Q: The target is a YqcC family protein and the binder is a nanobody.

Target: MRHREEIILQITDAIEGELRRLELWELHTPAPEALLSEQPFCFDTLTFTQWLQWIFLVRVRKTITNGLPLPTRSDIHPLAEHVFADLDFDSAALLKSIKRFDRAISQSPDDTGSP

Starting design: QVQLVESGGGLVQAGGSLRLSCAASGRTSSLVQVGWFRQAPGKEREIVGAIDLLVSIIYYADSVRGRVTISRDYAQNTVYLQMNSLKPEDTAVYYCAAAVNIDSALVLLPEEVDYWGQGTQVTVSS

Predicted complex (target, then binder):
Amino acid sequence: MRHREEIILQITDAIEGELRRLELWELHTPAPEALLSEQPFCFDTLTFTQWLQWIFLVRVRKTITNGLPLPTRSDIHPLAEHVFADLDFDSAALLKSIKRFDRAISQSPDDTGSP
Amino acid sequence: QVQLVESGGGLVQAGGSLRLSCAASGRTSSLVQVGWFRQAPGKEREIVGAIDLLVSIIYYADSVRGRVTISRDYAQNTVYLQMNSLKPEDTAVYYCAAAVNIDSALVLLPEEVDYWGQGTQVTVSS
């Protein structure tokens, strides 16, 4: 596993850790229909923290563990910051981890590698 | 069923820009990933880039990174590929592609594509 992929997996673990600390980590998956929303981030069927757990983390981890190329752009932090501003929980560490994810994904290593 | 229609192809001089559009119709609520592939004469079809609609994360192939941008218009169910600083090597038929597999990885693989568009020709002259 490459160093950048290890860093991104550590960030996903930090995001999971914050969801668990905040008591937002769920034991049971949402109904299948909730995962098929037409809306961005499934905002009409999922809370943002449910979307993090059941969509975002699952897909990021699968990409890395299957040895697939990483995404090259992520800009999730501004939405997270907006959503969490209206919620009453201690979101600072979770927001920091999301920002760190965006930076790690969007940081361009040398483009000489083949996809 | 989903139908994908590309537009915006054509002839452009090297260094120029083009914006391709992929309009989706039908049961578009099932789409998880939408992206662009291209195929030059005598070469295999290759990914250009894709957007994951559920996580709003984008992949760009190394050969085009820094020169292309993918964006979307939710109201019109349209995904755009803006290509800048075009080179003769970018000459190809460009295909819109979409997948419905919610458990897919963040990179759109050609074997996981469920719907292909007809393709639009992009020709970059020197």

How does this design sit on the target?

A: Every structure and outcome here is a computed prediction, untested by experiment. Numbering runs sequentially along each chain, not by an antibody scheme.

The binder relies mainly on its CDR2 and CDR3 loops. In CDR2, Val55 and Ile57 cover a hydrophobic target patch that includes Trp51, Phe56 and Ile76, while binder Ile58 pairs its backbone with target Thr72 and Arg73. Binder Asp52 forms a salt bridge with target Arg59. CDR3 lies along the target helix carrying Arg59, Lys62 and Thr63, and the loop that follows.

Q: Is the first trial, I57S/A105F, harmful or helpful?

A: Very harmful, the predictions suggest. Binder Ile57 starts against target Phe56, Pro71, Ile76 and Phe101, and binder Ala105 against target Thr63 and Leu68. The variant has no reliable pose. Serine may give up hydrophobic packing and phenylalanine may crowd the helix, but their effects can't be separated.

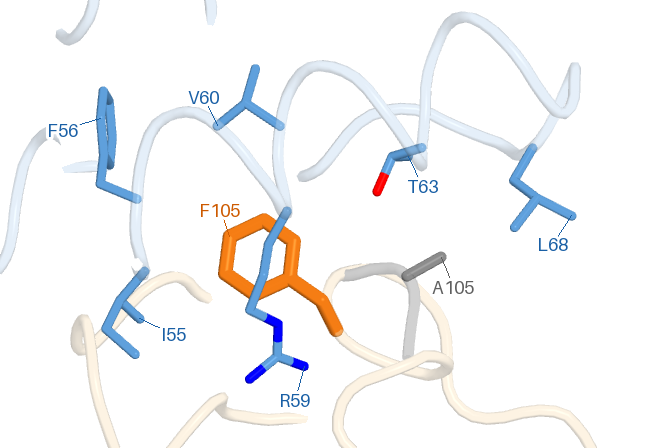
A105F laid onto the earlier pose, with the old side chain gray, the new one orange, and target residues including Arg59, Thr63 and Leu68 blue. Dashes in these pictures mark polar contacts in a single prediction; the text goes by what most predictions agree on, which may be fewer bonds.

Q: True or false: A105P would boost the binder's predicted affinity.

A: False; predicted affinity stays about level. Proline keeps alanine's packing against target Thr63 and Leu68 but, lacking an amide hydrogen, loses the backbone hydrogen bond to target Arg59. That bond seems dispensable here. The starting design remains the best design so far.

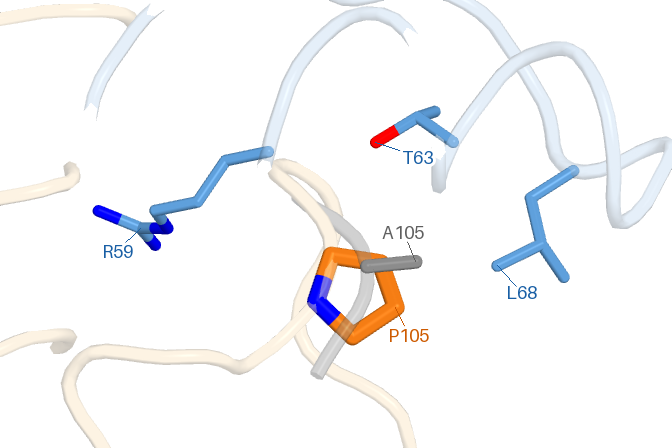
A105P beside target Arg59, Thr63 and Leu68.

Q: Good or bad for binding: S29Q/Y59W?

A: Bad, as modelled. Binder Ser29 originally touches target Glu38, and binder Tyr59 rests on target Pro69 and Pro71. Both swaps add bulk that may not fit, though the variant's placement is too uncertain to blame either.

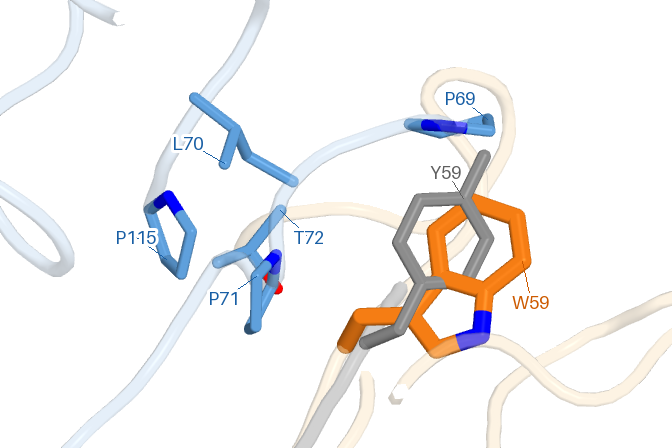
Y59W near target Pro69, Pro71 and Thr72.

Q: What's the likely effect of A105K?

A: Likely a large loss in predicted binding, with no dependable pose. Alanine and proline both fit against target Thr63 and Leu68. Lysine is much longer and would bring positive charge near target Arg59 and Lys62, so size, charge or both may be responsible.

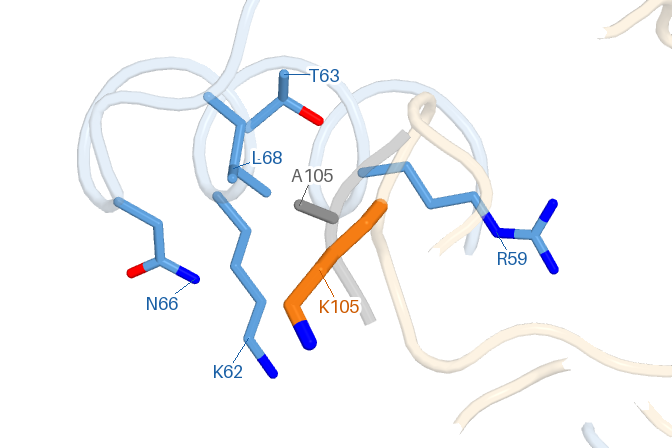
A105K among target Arg59, Lys62, Thr63 and Leu68.

Q: Is L106K harmful or helpful?

A: Apparently harmful, by a wide computed margin. Binder Leu106 nestles against target Arg59, Val60 and Pro71. The new contacts are uncertain, but burying a charge in this largely nonpolar spot, beside an arginine, is probably costly.

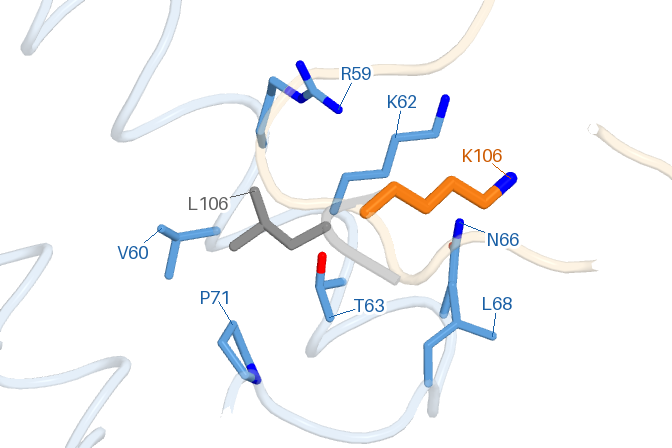
L106K laid onto the earlier pose, with target Arg59, Val60, Thr63 and Pro71.

Q: True or false: Y59L/D103R would raise the modelled affinity.

A: False; modelled affinity goes down, and no clear pose emerges. Leucine removes the binder's ring from target Pro69 and Pro71. Arginine reverses the charge of binder Asp103, whose backbone bonds to target Lys62. Either could hurt.

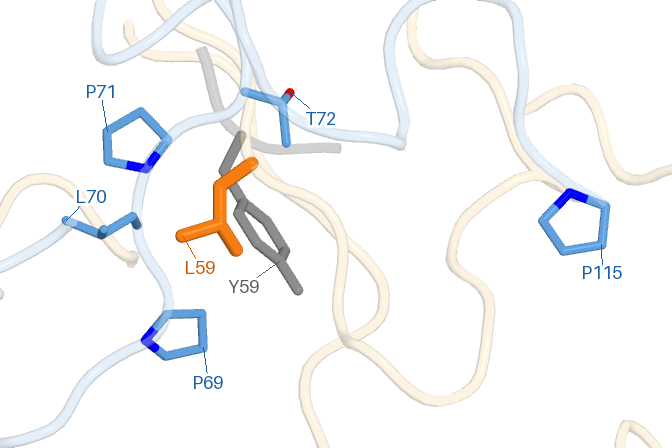
Y59L near target Pro69, Pro71 and Thr72.

Q: Good or bad for binding: I57K/L106F?

A: Very bad, by prediction. Both original side chains make hydrophobic contacts around target Pro71. One swap adds a charge and the other a bulky ring, and without a trustworthy pose, neither can be singled out.

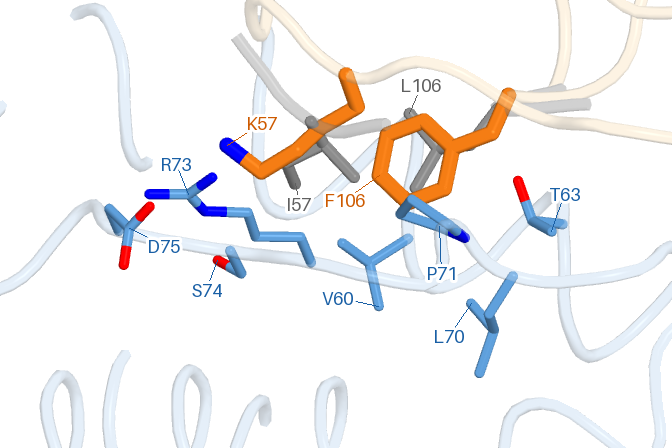
L106F and I57K with target Val60, Thr63, Pro71 and Ser74.

Q: What's the likely effect of L54K?

A: A loss in binding is expected. Binder Leu54 leans on target Ile55 and makes a backbone hydrogen bond to target Trp51. The lysine variant can't be placed reliably, so the contacts don't explain the loss.

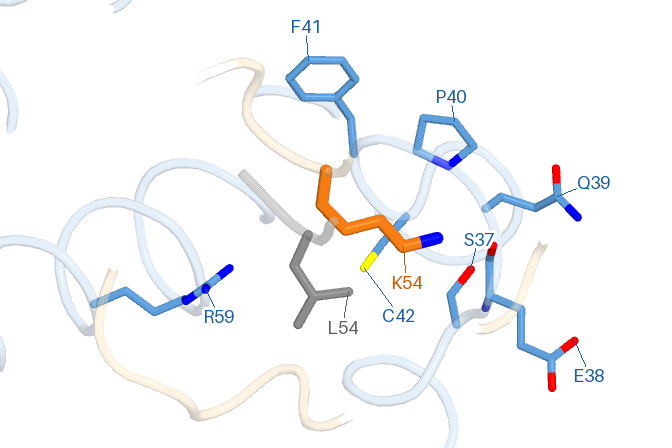
L54K near target Ser37, Glu38, Phe41 and Arg59.

Q: Is D52P/S104Q harmful or helpful?

A: Harmful, going by the predictions. Binder Asp52 and Ser104 both hold target Arg59, through a salt bridge and hydrogen bonds respectively. Proline removes the charge and constrains the backbone, while glutamine lengthens a short polar side chain. The resulting pose is unresolved.

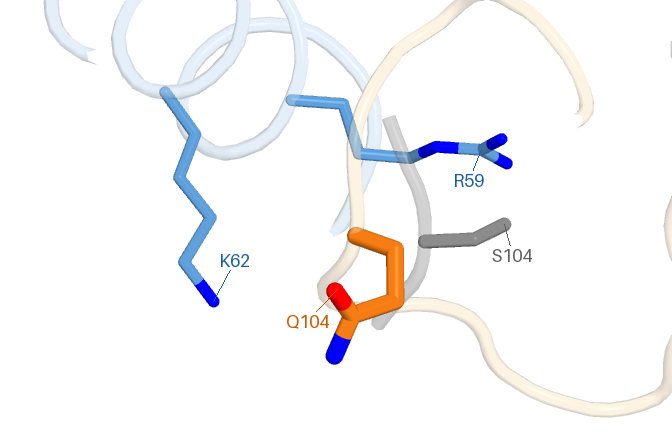
S104Q, from the paired swap, beside target Arg59 and Lys62.

Q: True or false: S104Q alone would boost the computed affinity.

A: False; computed affinity stays about level. Glutamine loses serine's side-chain hydrogen bond to target Arg59 but keeps the backbone one. This points to D52P, alone or in combination, as the trouble in the previous trial.

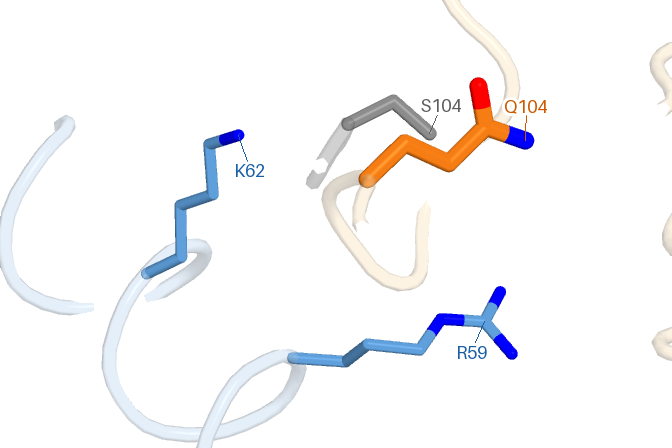
S104Q alone, beside target Arg59 and Lys62.

Q: Good or bad for binding: L54I/L106T?

A: Bad, as computed. Binder Leu54 lies against target Ile55, and binder Leu106 against target Val60 and Pro71. Both replacements branch closer to the backbone, and threonine is also shorter and more polar. Poorer packing is plausible, but there is no firm pose to confirm it.

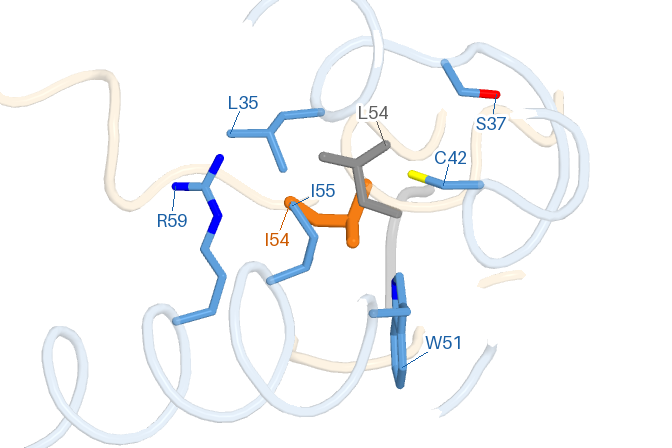
L54I near target Trp51, Ile55 and Arg59.

Q: What's the likely effect of V55M?

A: Likely a gain in predicted binding. Methionine touches the same target residues as valine: Trp51, Ile55 and Phe56. Its longer, flexible, nonpolar side chain may fill that patch more snugly. The V55M variant becomes the best design so far.

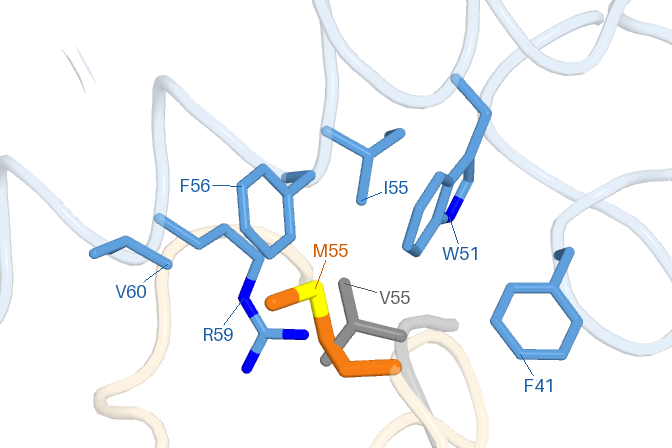
V55M with target Phe41, Trp51, Ile55 and Phe56.

Q: On top of that, is Q33R/A105V harmful or helpful?

A: Apparently harmful to modelled binding. Binder Gln33 only grazes target Arg59, and arginine puts a like charge close to it. Valine keeps alanine's contact with target Leu68 but loses the backbone bond to Arg59. The pose shifts, and contacts with target Glu38, Phe41 and Trp51 are lost elsewhere. Repulsion is a reasonable suspect, though neither swap is isolated, and neither is kept.

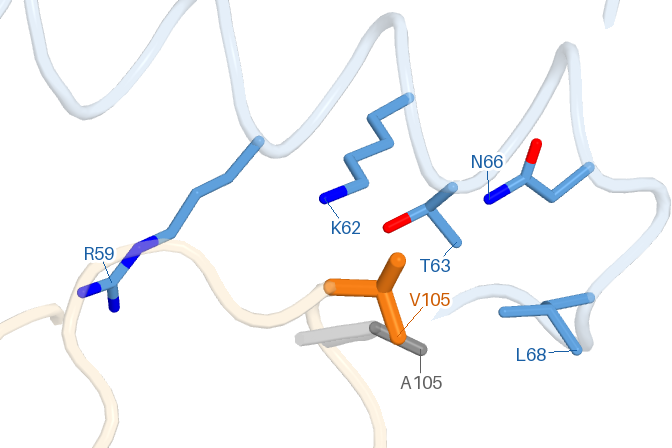
A105V among target Arg59, Thr63 and Leu68.

Q: True or false: S56N/S104D would boost predicted affinity.

A: True, predicted affinity goes up. Binder residue 104 trades its hydrogen bonds to target Arg59 for a salt bridge with target Lys62 and a backbone bond to Thr63. Binder Asn56 gives up serine's contact with target Phe41 and finds no steady partner. The pose shifts, so that binder Ser29 hydrogen-bonds to target Glu38, while binder Leu54 loses its bond to target Trp51.

An acid plausibly suits this basic stretch of helix, but the credit belongs to the pair. Both join V55M in the best design so far.

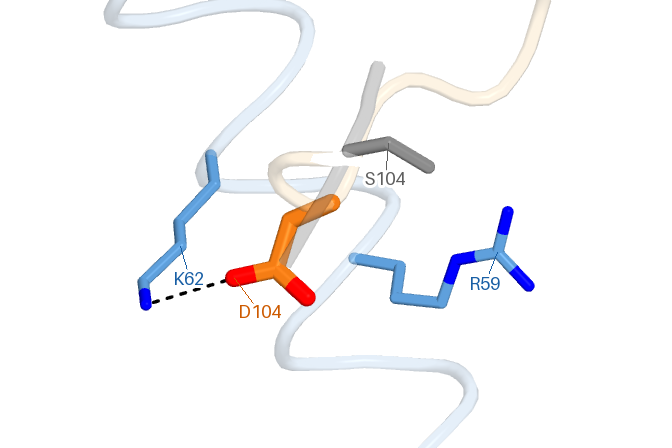
S104D beside target Arg59 and Lys62.

Q: Good or bad for binding: S30Y?

A: Very bad, in the predictions. Binder Ser30 only brushes target Glu38, and the variant has no settled pose. A large ring might disturb CDR1, but so faint a contact doesn't explain the size of the loss.

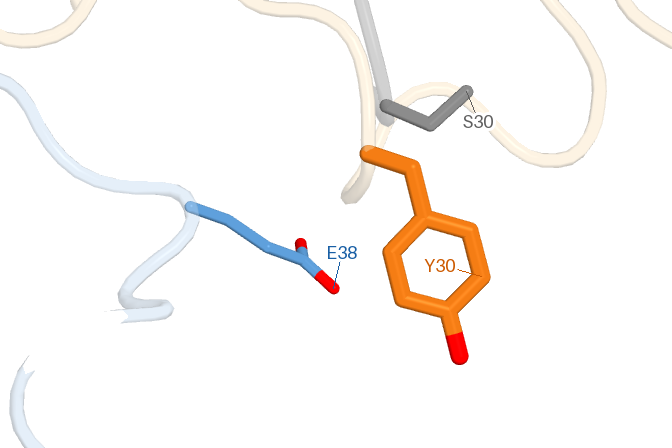
S30Y near target Glu38.

Q: What's the likely effect of I57E?

A: Likely a steep loss in computed binding. In the current pose, binder Ile57 rests on target Pro71 and Ser74. Glutamate keeps both contacts and even adds a hydrogen bond to Ser74. That probably fails to repay the cost of stripping water from a charge beside a hydrophobic surface.

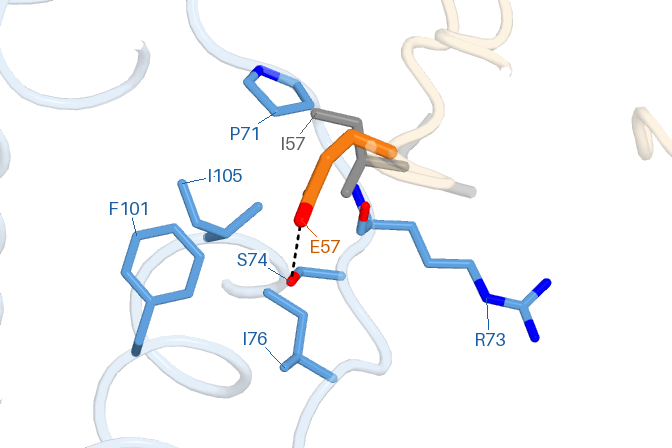
I57E with target Pro71, Ser74, Ile76 and Phe101.

Q: Is L54R harmful or helpful?

A: Very helpful, the predictions suggest. Binder Leu54 now lies against target Glu38 and pairs its backbone with target Phe41. Arginine keeps both interactions and adds hydrogen bonds to the backbone of target Ser37 and Glu38. Nearby, binder Met55 gains packing with target Phe41 and binder Asn56 bonds to the backbone of target Asp75, although binder Asp104 loses its bond to target Thr63.

Arginine's broad guanidinium group seems well suited to the loop's carbonyls. Lysine's earlier loss comes from a different sequence and pose, so the two aren't directly comparable. L54R is carried forward.

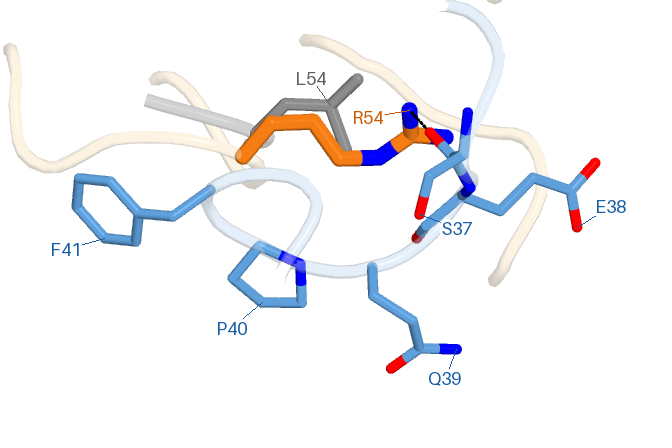
L54R along target Ser37, Glu38, Gln39, Pro40 and Phe41.

Q: True or false: L106V would boost the modelled affinity.

A: False; modelled affinity falls sharply. Binder Leu106 reaches target Arg59, Val60, Thr63 and Pro71, whereas the valine variant has no convincing placement. Valine is nonpolar too, so leucine's reach and shape appear to matter.

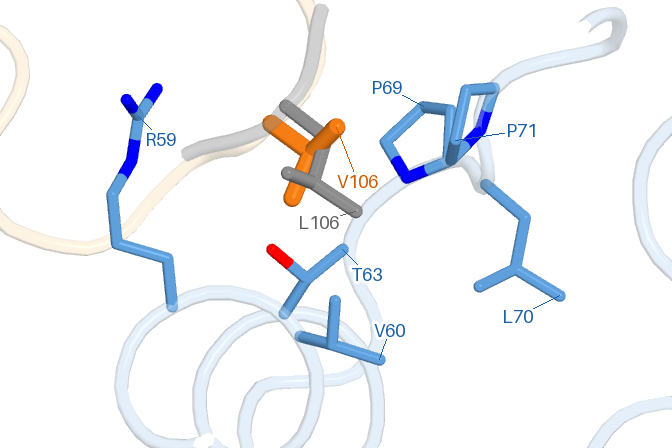
L106V with target Arg59, Val60, Thr63 and Pro71.

Q: Which design comes out best overall?

A: The one carrying L54R/V55M/S56N/S104D. It is predicted to bind far better than the start, and its interface is modelled with confidence.

Final design: QVQLVESGGGLVQAGGSLRLSCAASGRTSSLVQVGWFRQAPGKEREIVGAIDLRMNIIYYADSVRGRVTISRDYAQNTVYLQMNSLKPEDTAVYYCAAAVNIDDALVLLPEEVDYWGQGTQVTVSS

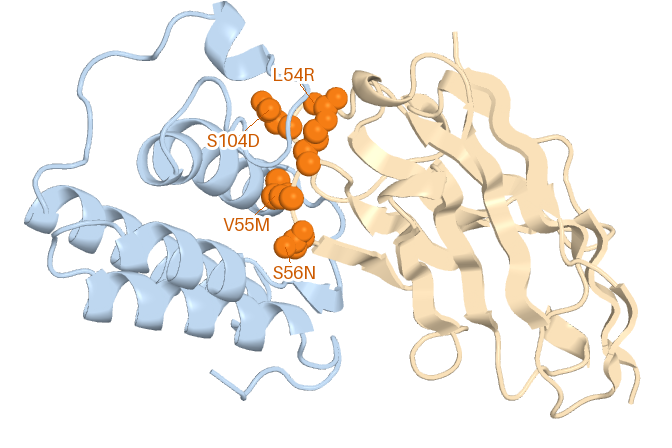
The final complex, with the target pale blue, the binder pale orange and the side chains that differ from the start as orange spheres.

Q: So what does this target want from a binder?

A: The predictions favor a hydrophobic center with polar anchors around it. At the center, binder Met55 covers target Phe41, Trp51, Phe56 and Ile76, while binder Ile57, Tyr59, Leu106 and Val107 gather around target Pro71. Binder Ile58 holds the target strand at Thr72 and Arg73 through its backbone.

Around that center, they favor arginine at binder position 54 for the target backbone at Ser37 and Glu38. They also favor binder Asn56 and Asp104 as a pair, meeting target Asp75 and Lys62 respectively. Binder Arg27 and Ser29 add polar contacts with target Glu38.

On the binder, they argue against charge at 57 or 106, a shorter side chain at 106, tyrosine at 30, and lysine at 105, where compact alanine or proline fits. Replacing Asp52 or Tyr59, or putting arginine at 33, also looks risky, though that evidence comes only from paired swaps.